The target was 2-amino-4-hydroxy-6-hydroxymethyldihydropteridine diphosphokinase from Deinococcus.

Target sequence: MSLALIALGGNLGDVVSSFQFALDWLDELGTIQGKSSLYRTIPVGVVDAQEDYLNAVVSLETTLVPEELLEELLNIEHARGRERFIKNGARTLDLDLLAYDDLVLNTERLTLPHPRMWERAFVLKPLGDILPDWVHPLKGQKVWEAVSGLDLEGVELEAEVW

Starting minibinder: MDILEAYKIARRLARRIAAENPDIEYKYLKIDDWDDDEDNPRYVFKWFFKYNGKDYFAKIFVVKKGGKVEIKMEVYRL

Predicted starting complex, target first:
Amino acid sequence: MSLALIALGGNLGDVVSSFQFALDWLDELGTIQGKSSLYRTIPVGVVDAQEDYLNAVVSLETTLVPEELLEELLNIEHARGRERFIKNGARTLDLDLLAYDDLVLNTERLTLPHPRMWERAFVLKPLGDILPDWVHPLKGQKVWEAVSGLDLEGVELEAEVW
Amino acid sequence: MDILEAYKIARRLARRIAAENPDIEYKYLKIDDWDDDEDNPRYVFKWFFKYNGKDYFAKIFVVKKGGKVEIKMEVYRL
Repeated sequence: MSLALIALGGNLGDVVSSFQFALDWLDELGTIQGKSSLYRTIPVGVVDAQEDYLNAVVSLETTLVPEELLEELLNIEHARGRERFIKNGARTLDLDLLAYDDLVLNTERLTLPHPRMWERAFVLKPLGDILPDWVHPLKGQKVWEAVSGLDLEGVELEAEVW
Repeated sequence: MDILEAYKIARRLARRIAAENPDIEYKYLKIDDWDDDEDNPRYVFKWFFKYNGKDYFAKIFVVKKGGKVEIKMEVYRL
């Protein structure tokens, strides 16, 4: 059994429904151990072409190896995106594999930990909800420490329960 | 029947076959195509696996017709 950290994002349609679709699928792949609050990420500037993004992070206890888990995340995105594509042609669900235990991996398809997770307030803030003491295997820093030093502008709590 | 229900059916079949056959290494299951027609939904998955070190895939068809779910599998060598 391993623990995977997965980021959820979306900005089209009923985003909470899209996230719930993903969680229902992830339940087939393992046991969700943590589910963060839901956060709203506000784009810089006033632009009417894009809706605000919603973000969350979950942790999944699983027996799937990282490459198999990646394929399942792609299945989930594909299944949800195709249902919504004809309506708007926009992104309904983004799933990112952030980490898999303390594994450091760098292949053509998969880099772990996710190369930009430590720079993203919309990842670290929700990750801090569920795993404040998790240590980045390359940086040696805990999540709560990274959050304390991060500019949280534009990342707002949307809902604690969803 | 929706895509997740069909996926569960296909995954359980692939996992059972792999568990019953020690020469099979389960690799992954991928959505190939589907038609979620209200009356006769049809879902197709590709299950990638190894058998005696060689790569194969199976198309697993999950179809609901007249209230009954039917499953068909076709095996291909890569």

All structures, and all verdicts on whether binding rose, fell or held, came from computation rather than measurement.

The first step put isoleucine in place of the binder's Leu4, glycine in place of Arg11, glutamine in place of Leu29 and phenylalanine in place of Trp34. Leu4 had rested on the target's Asp24 and Trp25, and Arg11 had formed a salt bridge with its Glu28. The binder's Leu29 and Trp34 had made backbone hydrogen bonds to the target's Asn75 and Arg82, respectively, with Trp34 also covering His78, Ala79 and Arg82. The upshot was far weaker predicted binding, so the start remained the working design. No reliable pose emerged, but glycine plausibly cost both a salt bridge and some helix stability.

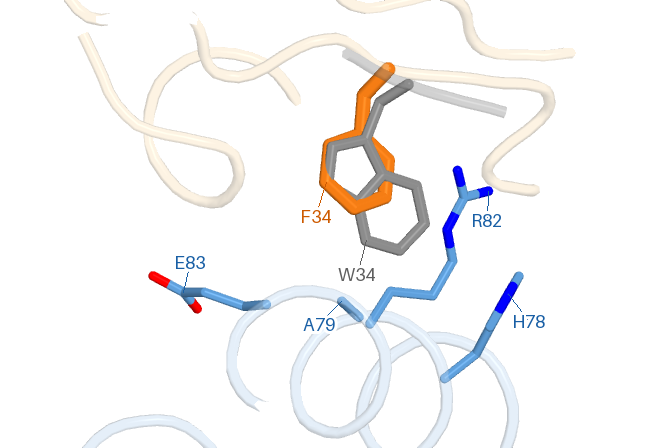
Phenylalanine in place of Trp34 near the target's His78, Ala79 and Arg82, with the old side chain gray, the new one orange and target residues blue. Each close-up shows one of several predicted models, with close polar atoms joined by dashes; the text follows the consensus of the predictions, so the two can differ.

The next step put glutamate in place of the binder's Arg12 and lysine in place of Ile31. Arg12 had paired with the target's Glu28. Ile31, on the binder's first strand, had lain against the target's Trp25, Asn75, His78 and Ala79, its backbone hydrogen-bonded to Asn75. By prediction, this variant probably bound far less strongly. It could not be placed with confidence. Like charges facing each other, or a charge buried in a largely nonpolar patch, could explain that.

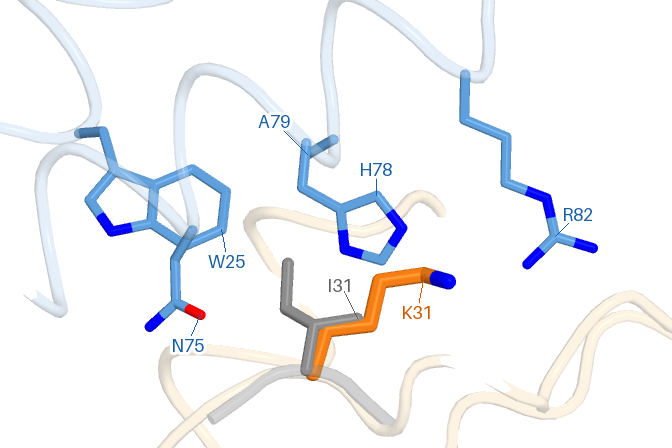
Lysine in place of Ile31, laid onto the earlier pose near the target's Trp25, Asn75, His78 and Ala79.

Then came phenylalanine in place of the binder's Tyr7, leucine in place of Arg11, isoleucine in place of Leu29 and asparagine in place of Ile31. Tyr7 had touched the target's Trp25 and hydrogen-bonded to its Glu72, while the other three had engaged Glu28 and the patch around Asn75. This variant was dropped, with far worse predicted binding. Its pose was uncertain, though it had evidently given up both a positive charge and a central hydrophobic side chain.

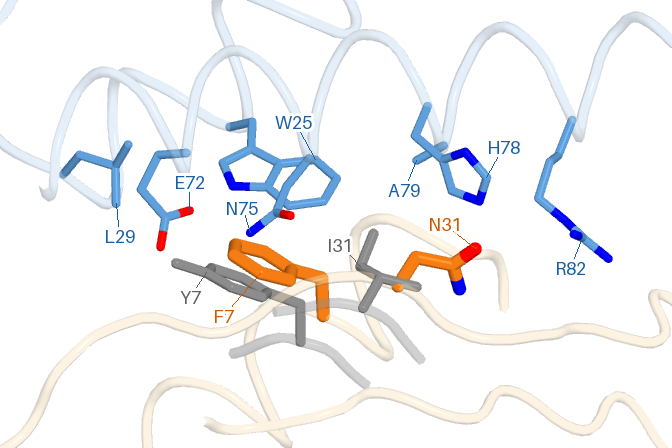
Phenylalanine in place of Tyr7 and asparagine in place of Ile31, near the target's Trp25, Glu72 and Asn75.

The fourth step put phenylalanine in place of the binder's Leu4, arginine in place of Tyr7, alanine in place of Lys8 and lysine in place of Asp33. Leu4 and Tyr7 had shared the target's Trp25, Lys8 had leaned on its Glu28, and Asp33 had paired with its Arg82. The computed effect on binding was strongly negative. No dependable complex was found. Lys33 may have repelled the target's Arg82, and Ala8 offered its Glu28 no charge.

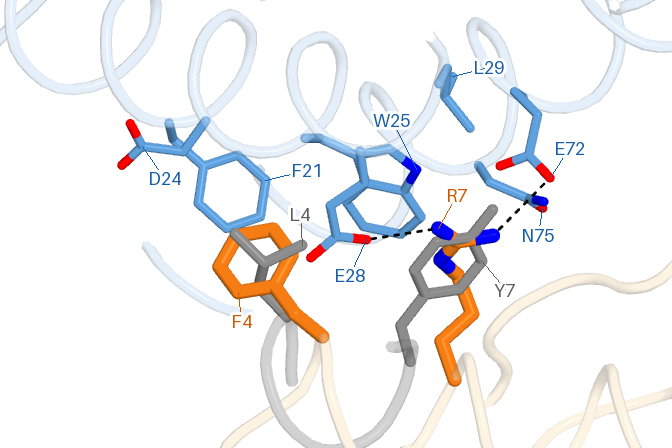
Arginine in place of Tyr7 and phenylalanine in place of Leu4, near the target's Asp24, Trp25 and Glu72.

Next were leucine in place of the binder's Ile3 and glutamate in place of Lys8. Ile3 had nestled against the target's Phe21, Trp25 and Ala79, and Lys8 against Glu28. Affinity was estimated to be far below that of the working design. With no trustworthy pose, repulsion between the new glutamate and the target's Glu28 was the simplest guess, although leucine's different branching could also have mattered.

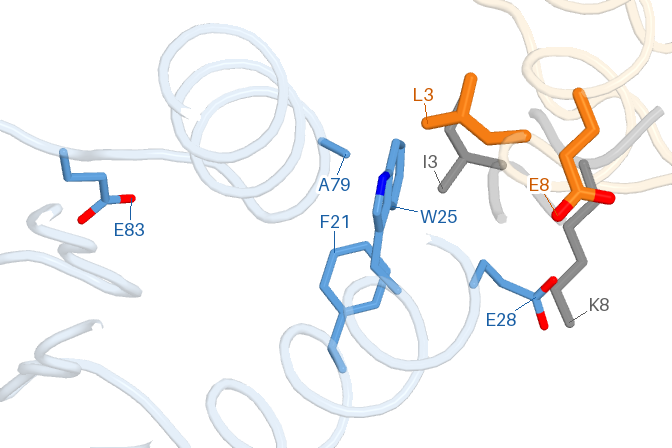
Leucine in place of Ile3 and glutamate in place of Lys8, near the target's Phe21, Trp25 and Glu28.

The sixth step combined methionine in place of the binder's Ile3, glutamate in place of both Tyr7 and Lys8, and lysine in place of Tyr28. The first three had spanned the target's Phe21, Trp25, Glu28, Glu72 and Ala79, and Tyr28 had lain on its Glu71. Here the prediction was much worse binding. The variant had no well-defined position, perhaps because two new acids faced an already acidic surface.

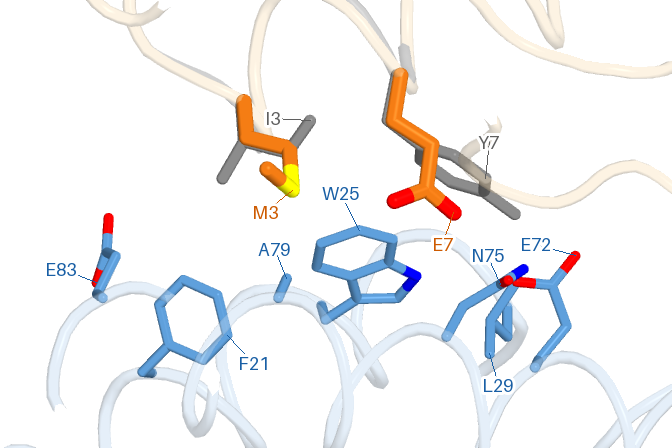
Glutamate in place of Tyr7 and methionine in place of Ile3, laid onto the earlier pose near the target's Phe21, Trp25 and Glu72.

Histidine in place of the binder's Lys8 followed, with lysine in place of Tyr26. The old residues had touched the target's Glu28 and Glu68, respectively. In the model, this variant probably bound much less strongly. Its placement was unreliable. Histidine is shorter than lysine and mostly uncharged, so it may have suited Glu28 poorly. Lys26 might have been expected to complement Glu68, yet it brought no evident rescue.

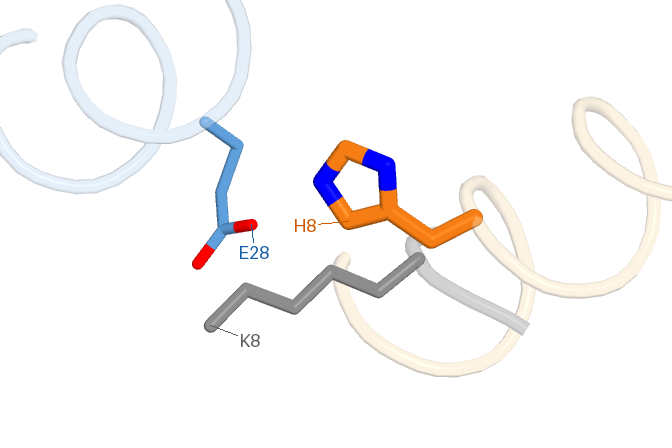
Histidine in place of Lys8, beside the target's Glu28.

The eighth step put alanine in place of the binder's Tyr7 and glutamate in place of Asp37. Tyr7 had contacted the target's Trp25 and Glu72, whereas Asp37, in a loop, had no lasting contact. This variant was kept, with better predicted binding, and became the working design. Ala7 still touched Trp25, and Glu37 stayed clear of the target. The binder's Arg11 now reached the target's Leu29 and formed a salt bridge with Glu72, while the binder's Lys8 formed one with Glu28. Ile31 lost its contact with the target's Trp25. Removing the bulky ring probably opened Glu72 to Arg11, although a contribution from the loop replacement could not be excluded.

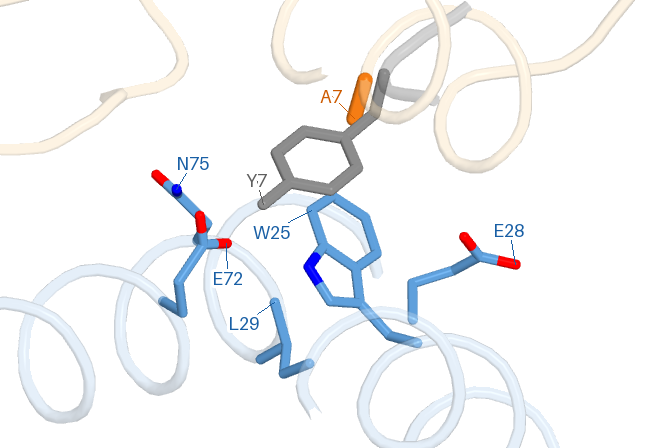
Alanine in place of Tyr7, near the target's Trp25, Glu28, Leu29 and Glu72.

On that background came glutamate in place of the binder's Arg11 and tryptophan in place of Tyr26. Arg11 had contacted the target's Leu29 and Glu72, and Tyr26 its Glu68. The modelled effect on binding was sharply negative. No convincing pose remained. Reversing the charge opposite Glu72 was the likelier cause, though the larger ring at position 26 may have added to it.

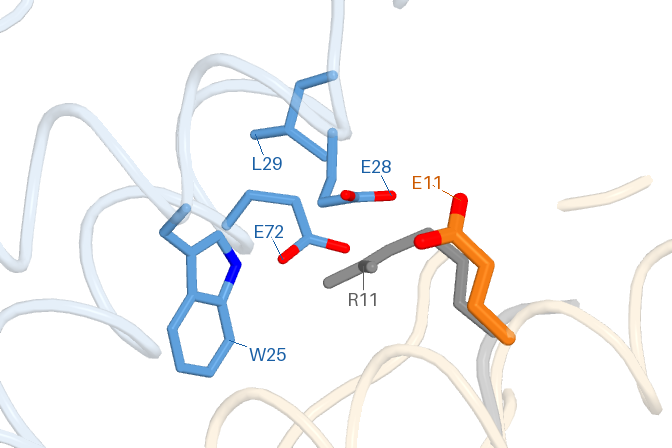
Glutamate in place of Arg11, laid onto the earlier pose near the target's Glu28, Leu29 and Glu72.

The tenth step put tyrosine in place of the binder's Arg11, Arg15 and Trp34, and valine in place of Tyr28. The arginines had paired with the target's Glu72 and Glu68, Tyr28 had covered Glu68 and Glu71, and Trp34 had sat by His78, Ala79 and Arg82. Estimated affinity fell far short of the working design's. The binding mode was unresolved. Tyrosine can hydrogen-bond to glutamate but cannot balance its charge, so the loss of two salt bridges was a likely factor.

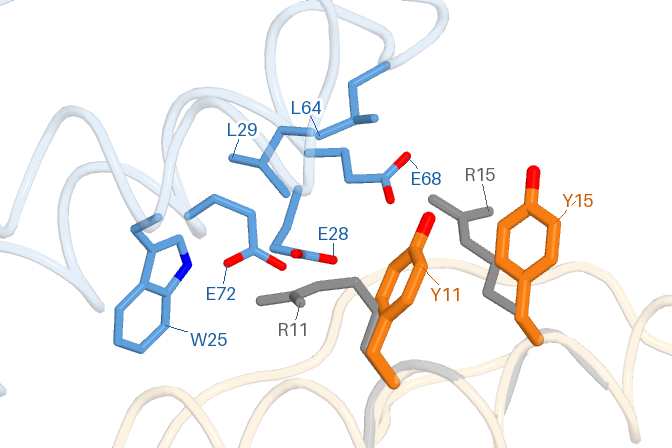
Tyrosines in place of Arg11 and Arg15, laid onto the earlier pose near the target's Glu68 and Glu72.

Next came methionine in place of the binder's Leu4, glutamate in place of Arg15, arginine in place of Lys30 and glutamine in place of Asp33. Leu4 had touched the target's Asp24 and Trp25, and the others had formed salt bridges with its Glu68, Glu71 and Arg82, respectively. The result was worse predicted binding. Met4 kept the old contacts and added the target's Phe21, but the binder's Ile3 lost Trp25. Arg30 held the target's Glu71 while approaching its positively charged Arg109. Glu15 and Gln33 made no lasting contacts, and those two missing salt bridges probably outweighed any extra packing.

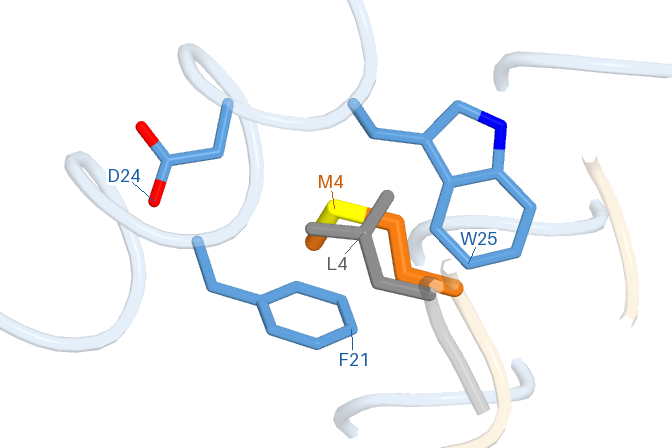
Methionine in place of Leu4, near the target's Phe21, Asp24 and Trp25.

The twelfth step put aspartate in place of the binder's Arg11 and asparagine in place of Trp34. Arg11 had met the target's Leu29 and Glu72, and Trp34 its His78, Ala79 and Arg82. The calculation suggested that this variant probably bound far more weakly. No pose could be trusted. An acid again faced Glu72, which left it unclear whether the small polar residue at position 34 did any harm itself.

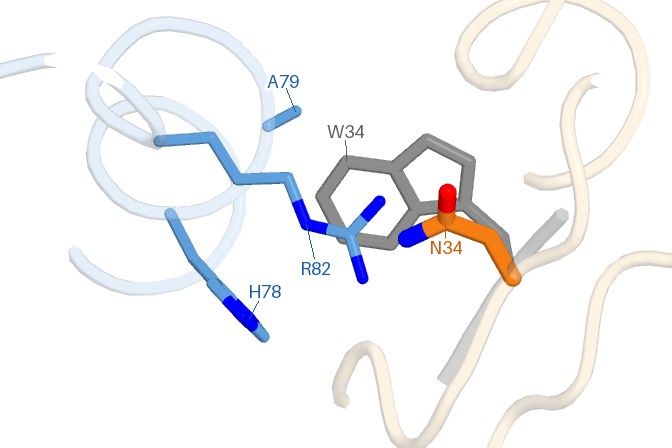
Asparagine in place of Trp34, laid onto the earlier pose near the target's His78, Ala79 and Arg82.

Glutamate in place of the binder's Ala7 was then paired with valine in place of Ile31. Ala7 had touched the target's Trp25, and Ile31 its Asn75, His78 and Ala79. This variant was set aside, as it was predicted to bind far worse. It had no credible placement. Glu7 may have crowded Arg11 and repelled the target's Glu72, while valine, one carbon smaller than isoleucine, may have underfilled its patch.

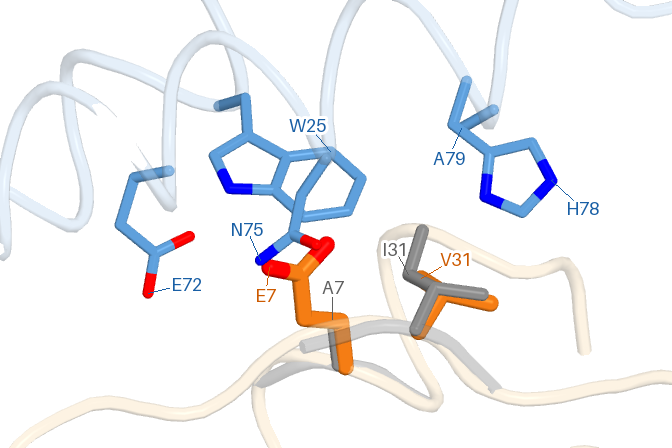
Valine in place of Ile31 and glutamate in place of Ala7, laid onto the earlier pose near the target's Trp25, Glu72 and Asn75.

The fourteenth step put lysine in place of the binder's Leu4 and leucine in place of Lys27. Leu4 had lain on the target's Asp24 and Trp25, while Lys27 had only grazed Glu68. The predicted effect on binding was negative. Lys4 kept both contacts and gained a salt bridge with Asp24, and Leu27 remained marginal. However, the binder's Ile3, Lys30 and Ile31 lost their contacts with the target's Trp25, Glu71 and Ala79, respectively. The new ion pair apparently did not make up for a looser fit elsewhere.

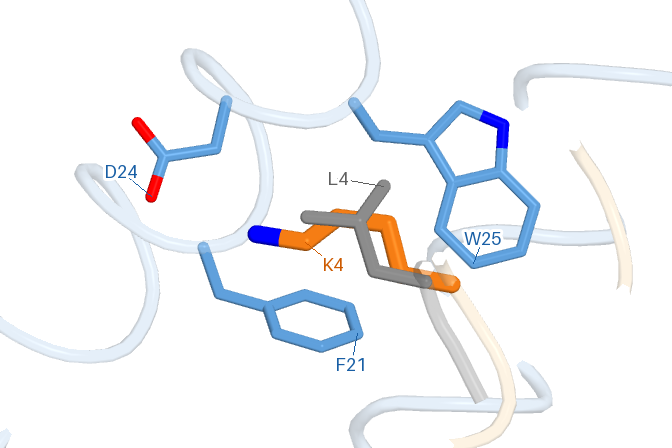
Lysine in place of Leu4, near the target's Phe21, Asp24 and Trp25.

Then came phenylalanine in place of the binder's Arg11 and Arg12, glutamine in place of Lys27 and leucine in place of Lys30. Arg11 and Lys30 had paired with the target's Glu72 and Glu71. Lys27 had brushed Glu68, and Arg12 no longer had a regular partner. Affinity was estimated to be much lower than the working design's. No clear pose was obtained, plausibly because the binder had shed four positive charges while facing an acidic surface.

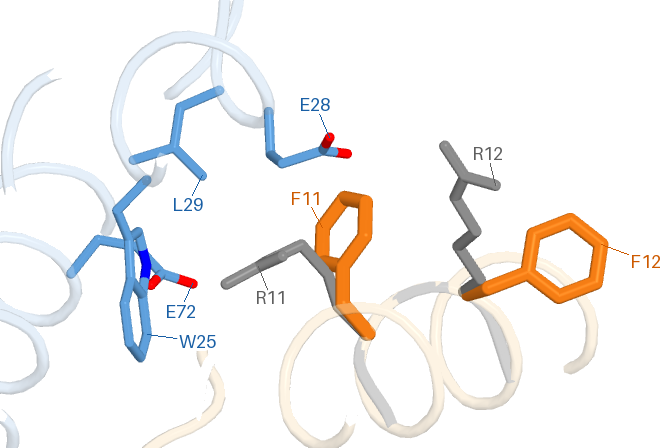
Phenylalanines in place of Arg11 and Arg12, laid onto the earlier pose near the target's Glu28, Leu29 and Glu72.

The sixteenth step put isoleucine in place of the binder's Trp34, tyrosine in place of Phe61, isoleucine in place of Val69 and alanine in place of Leu78. Only Trp34 had steadily touched the target, at His78, Ala79 and Arg82. The upshot was better predicted binding, and this became the working design. Ile34 kept the backbone hydrogen bond and packing with the target's Arg82 but gave up His78 and Ala79, and the binder's Asp33 lost its salt bridge. The other replacements stayed off the interface. The contacts did not explain the gain, which may have come from the binder's own fold.

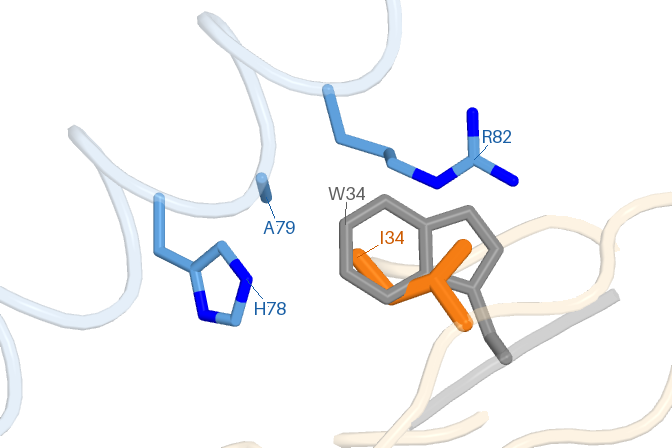
Isoleucine in place of Trp34, near the target's His78, Ala79 and Arg82.

From there came serine in place of the binder's Ala7, phenylalanine in place of Tyr28, arginine in place of Lys30 and methionine in place of Ile34. Ala7 had touched the target's Trp25, Tyr28 its Glu67, Glu68 and Glu71, and Ile34 its Arg82. Lys30 now only skimmed Glu71 and Asn75. By prediction, this variant probably bound about as strongly, and it was not carried forward. Ser7 and Phe28 preserved the old contacts. Arg30 paired with the target's Glu71 but neared its Arg109, and Met34 reached His78 and Ala79 but lost the backbone bond to Arg82. Gains and losses may have cancelled.

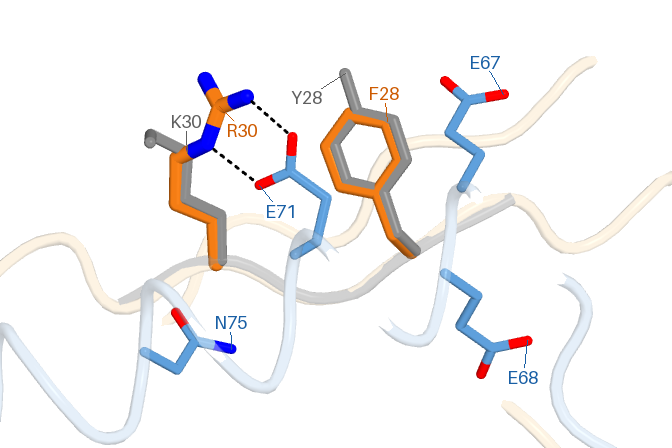
Phenylalanine in place of Tyr28 and arginine in place of Lys30, near the target's Glu67, Glu68 and Glu71.

The eighteenth step put histidine in place of the binder's Arg11, leucine in place of Arg12, methionine in place of Arg15 and glutamate in place of Ile31. Arg11 and Arg15 had paired with the target's Glu72 and Glu68, Arg12 had been free, and Ile31 had rested on Asn75, His78 and Ala79. This variant was dropped, with far worse modelled binding. It lacked a reliable pose, probably reflecting lost salt bridges together with an acid in a site suited to hydrocarbon.

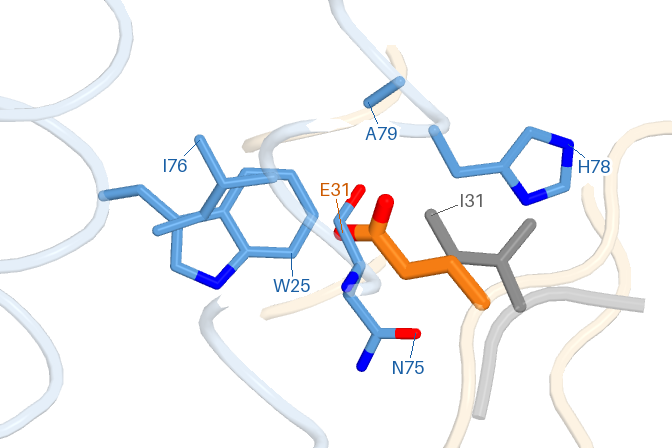
Glutamate in place of Ile31, laid onto the earlier pose near the target's Asn75, His78 and Ala79.

Tyrosine in place of the binder's Ile3 followed, with lysine in place of Arg15, leucine in place of Tyr28 and aspartate in place of Lys30. Ile3 had fitted against the target's Phe21, Trp25 and Ala79, and the others had lain along the patch formed by its Glu67, Glu68 and Glu71. The computed effect on binding was strongly negative. The complex was again uncertain. Tyrosine may have fitted the Ile3 site poorly, and Asp30 may have repelled Glu71.

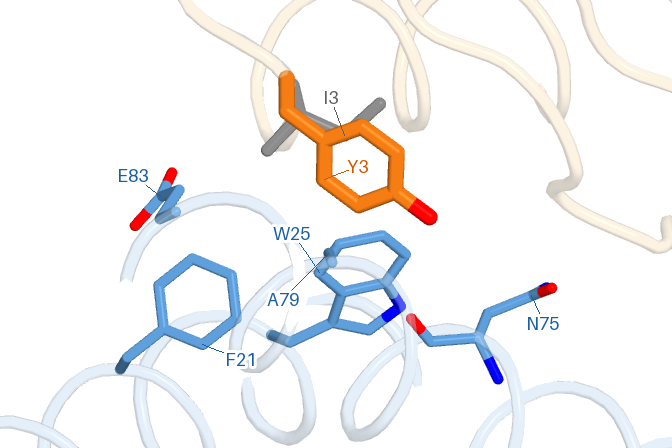
Tyrosine in place of Ile3, laid onto the earlier pose near the target's Phe21, Trp25 and Ala79.

The best design overall came from the sixteenth step and carried the replacements Ala7, Ile34, Glu37, Tyr61, Ile69 and Ala78. It had a confidently modelled interface and was predicted to bind far better than the start.

Final sequence: MDILEAAKIARRLARRIAAENPDIEYKYLKIDDIDDEEDNPRYVFKWFFKYNGKDYFAKIYVVKKGGKIEIKMEVYRA

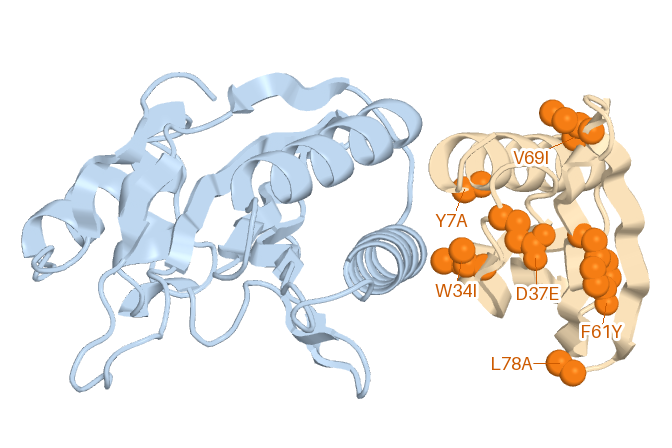
The final complex, with the target pale blue, the binder pale orange and side chains that differ from the start as orange spheres.

The predictions favored a binder that met this target's nonpolar patch with aliphatic side chains and its glutamates with positive charges. On the binder's first helix, that meant Ile3 and Leu4 around the target's Trp25, a small residue at position 7, and Lys8, Arg11 and Arg15 facing the target's Glu28, Glu72 and Glu68. On the first strand, it meant aromatic rings at positions 26 and 28 over the acidic patch, Ile31 against the target's His78 and Ala79, and backbone hydrogen bonds from positions 29 and 31 to the target's Asn75. Position 34, beside the target's Arg82, accepted isoleucine or methionine and did not need a large ring.

Every variant that replaced the binder's Ile3, Lys8, Arg11 or Ile31 was predicted to bind far worse, although none of those replacements was tested alone. The predictions therefore favored preserving those residues, and avoiding acids opposite the target's glutamates, polar side chains at position 31, and new contacts gained at the expense of the surrounding fit.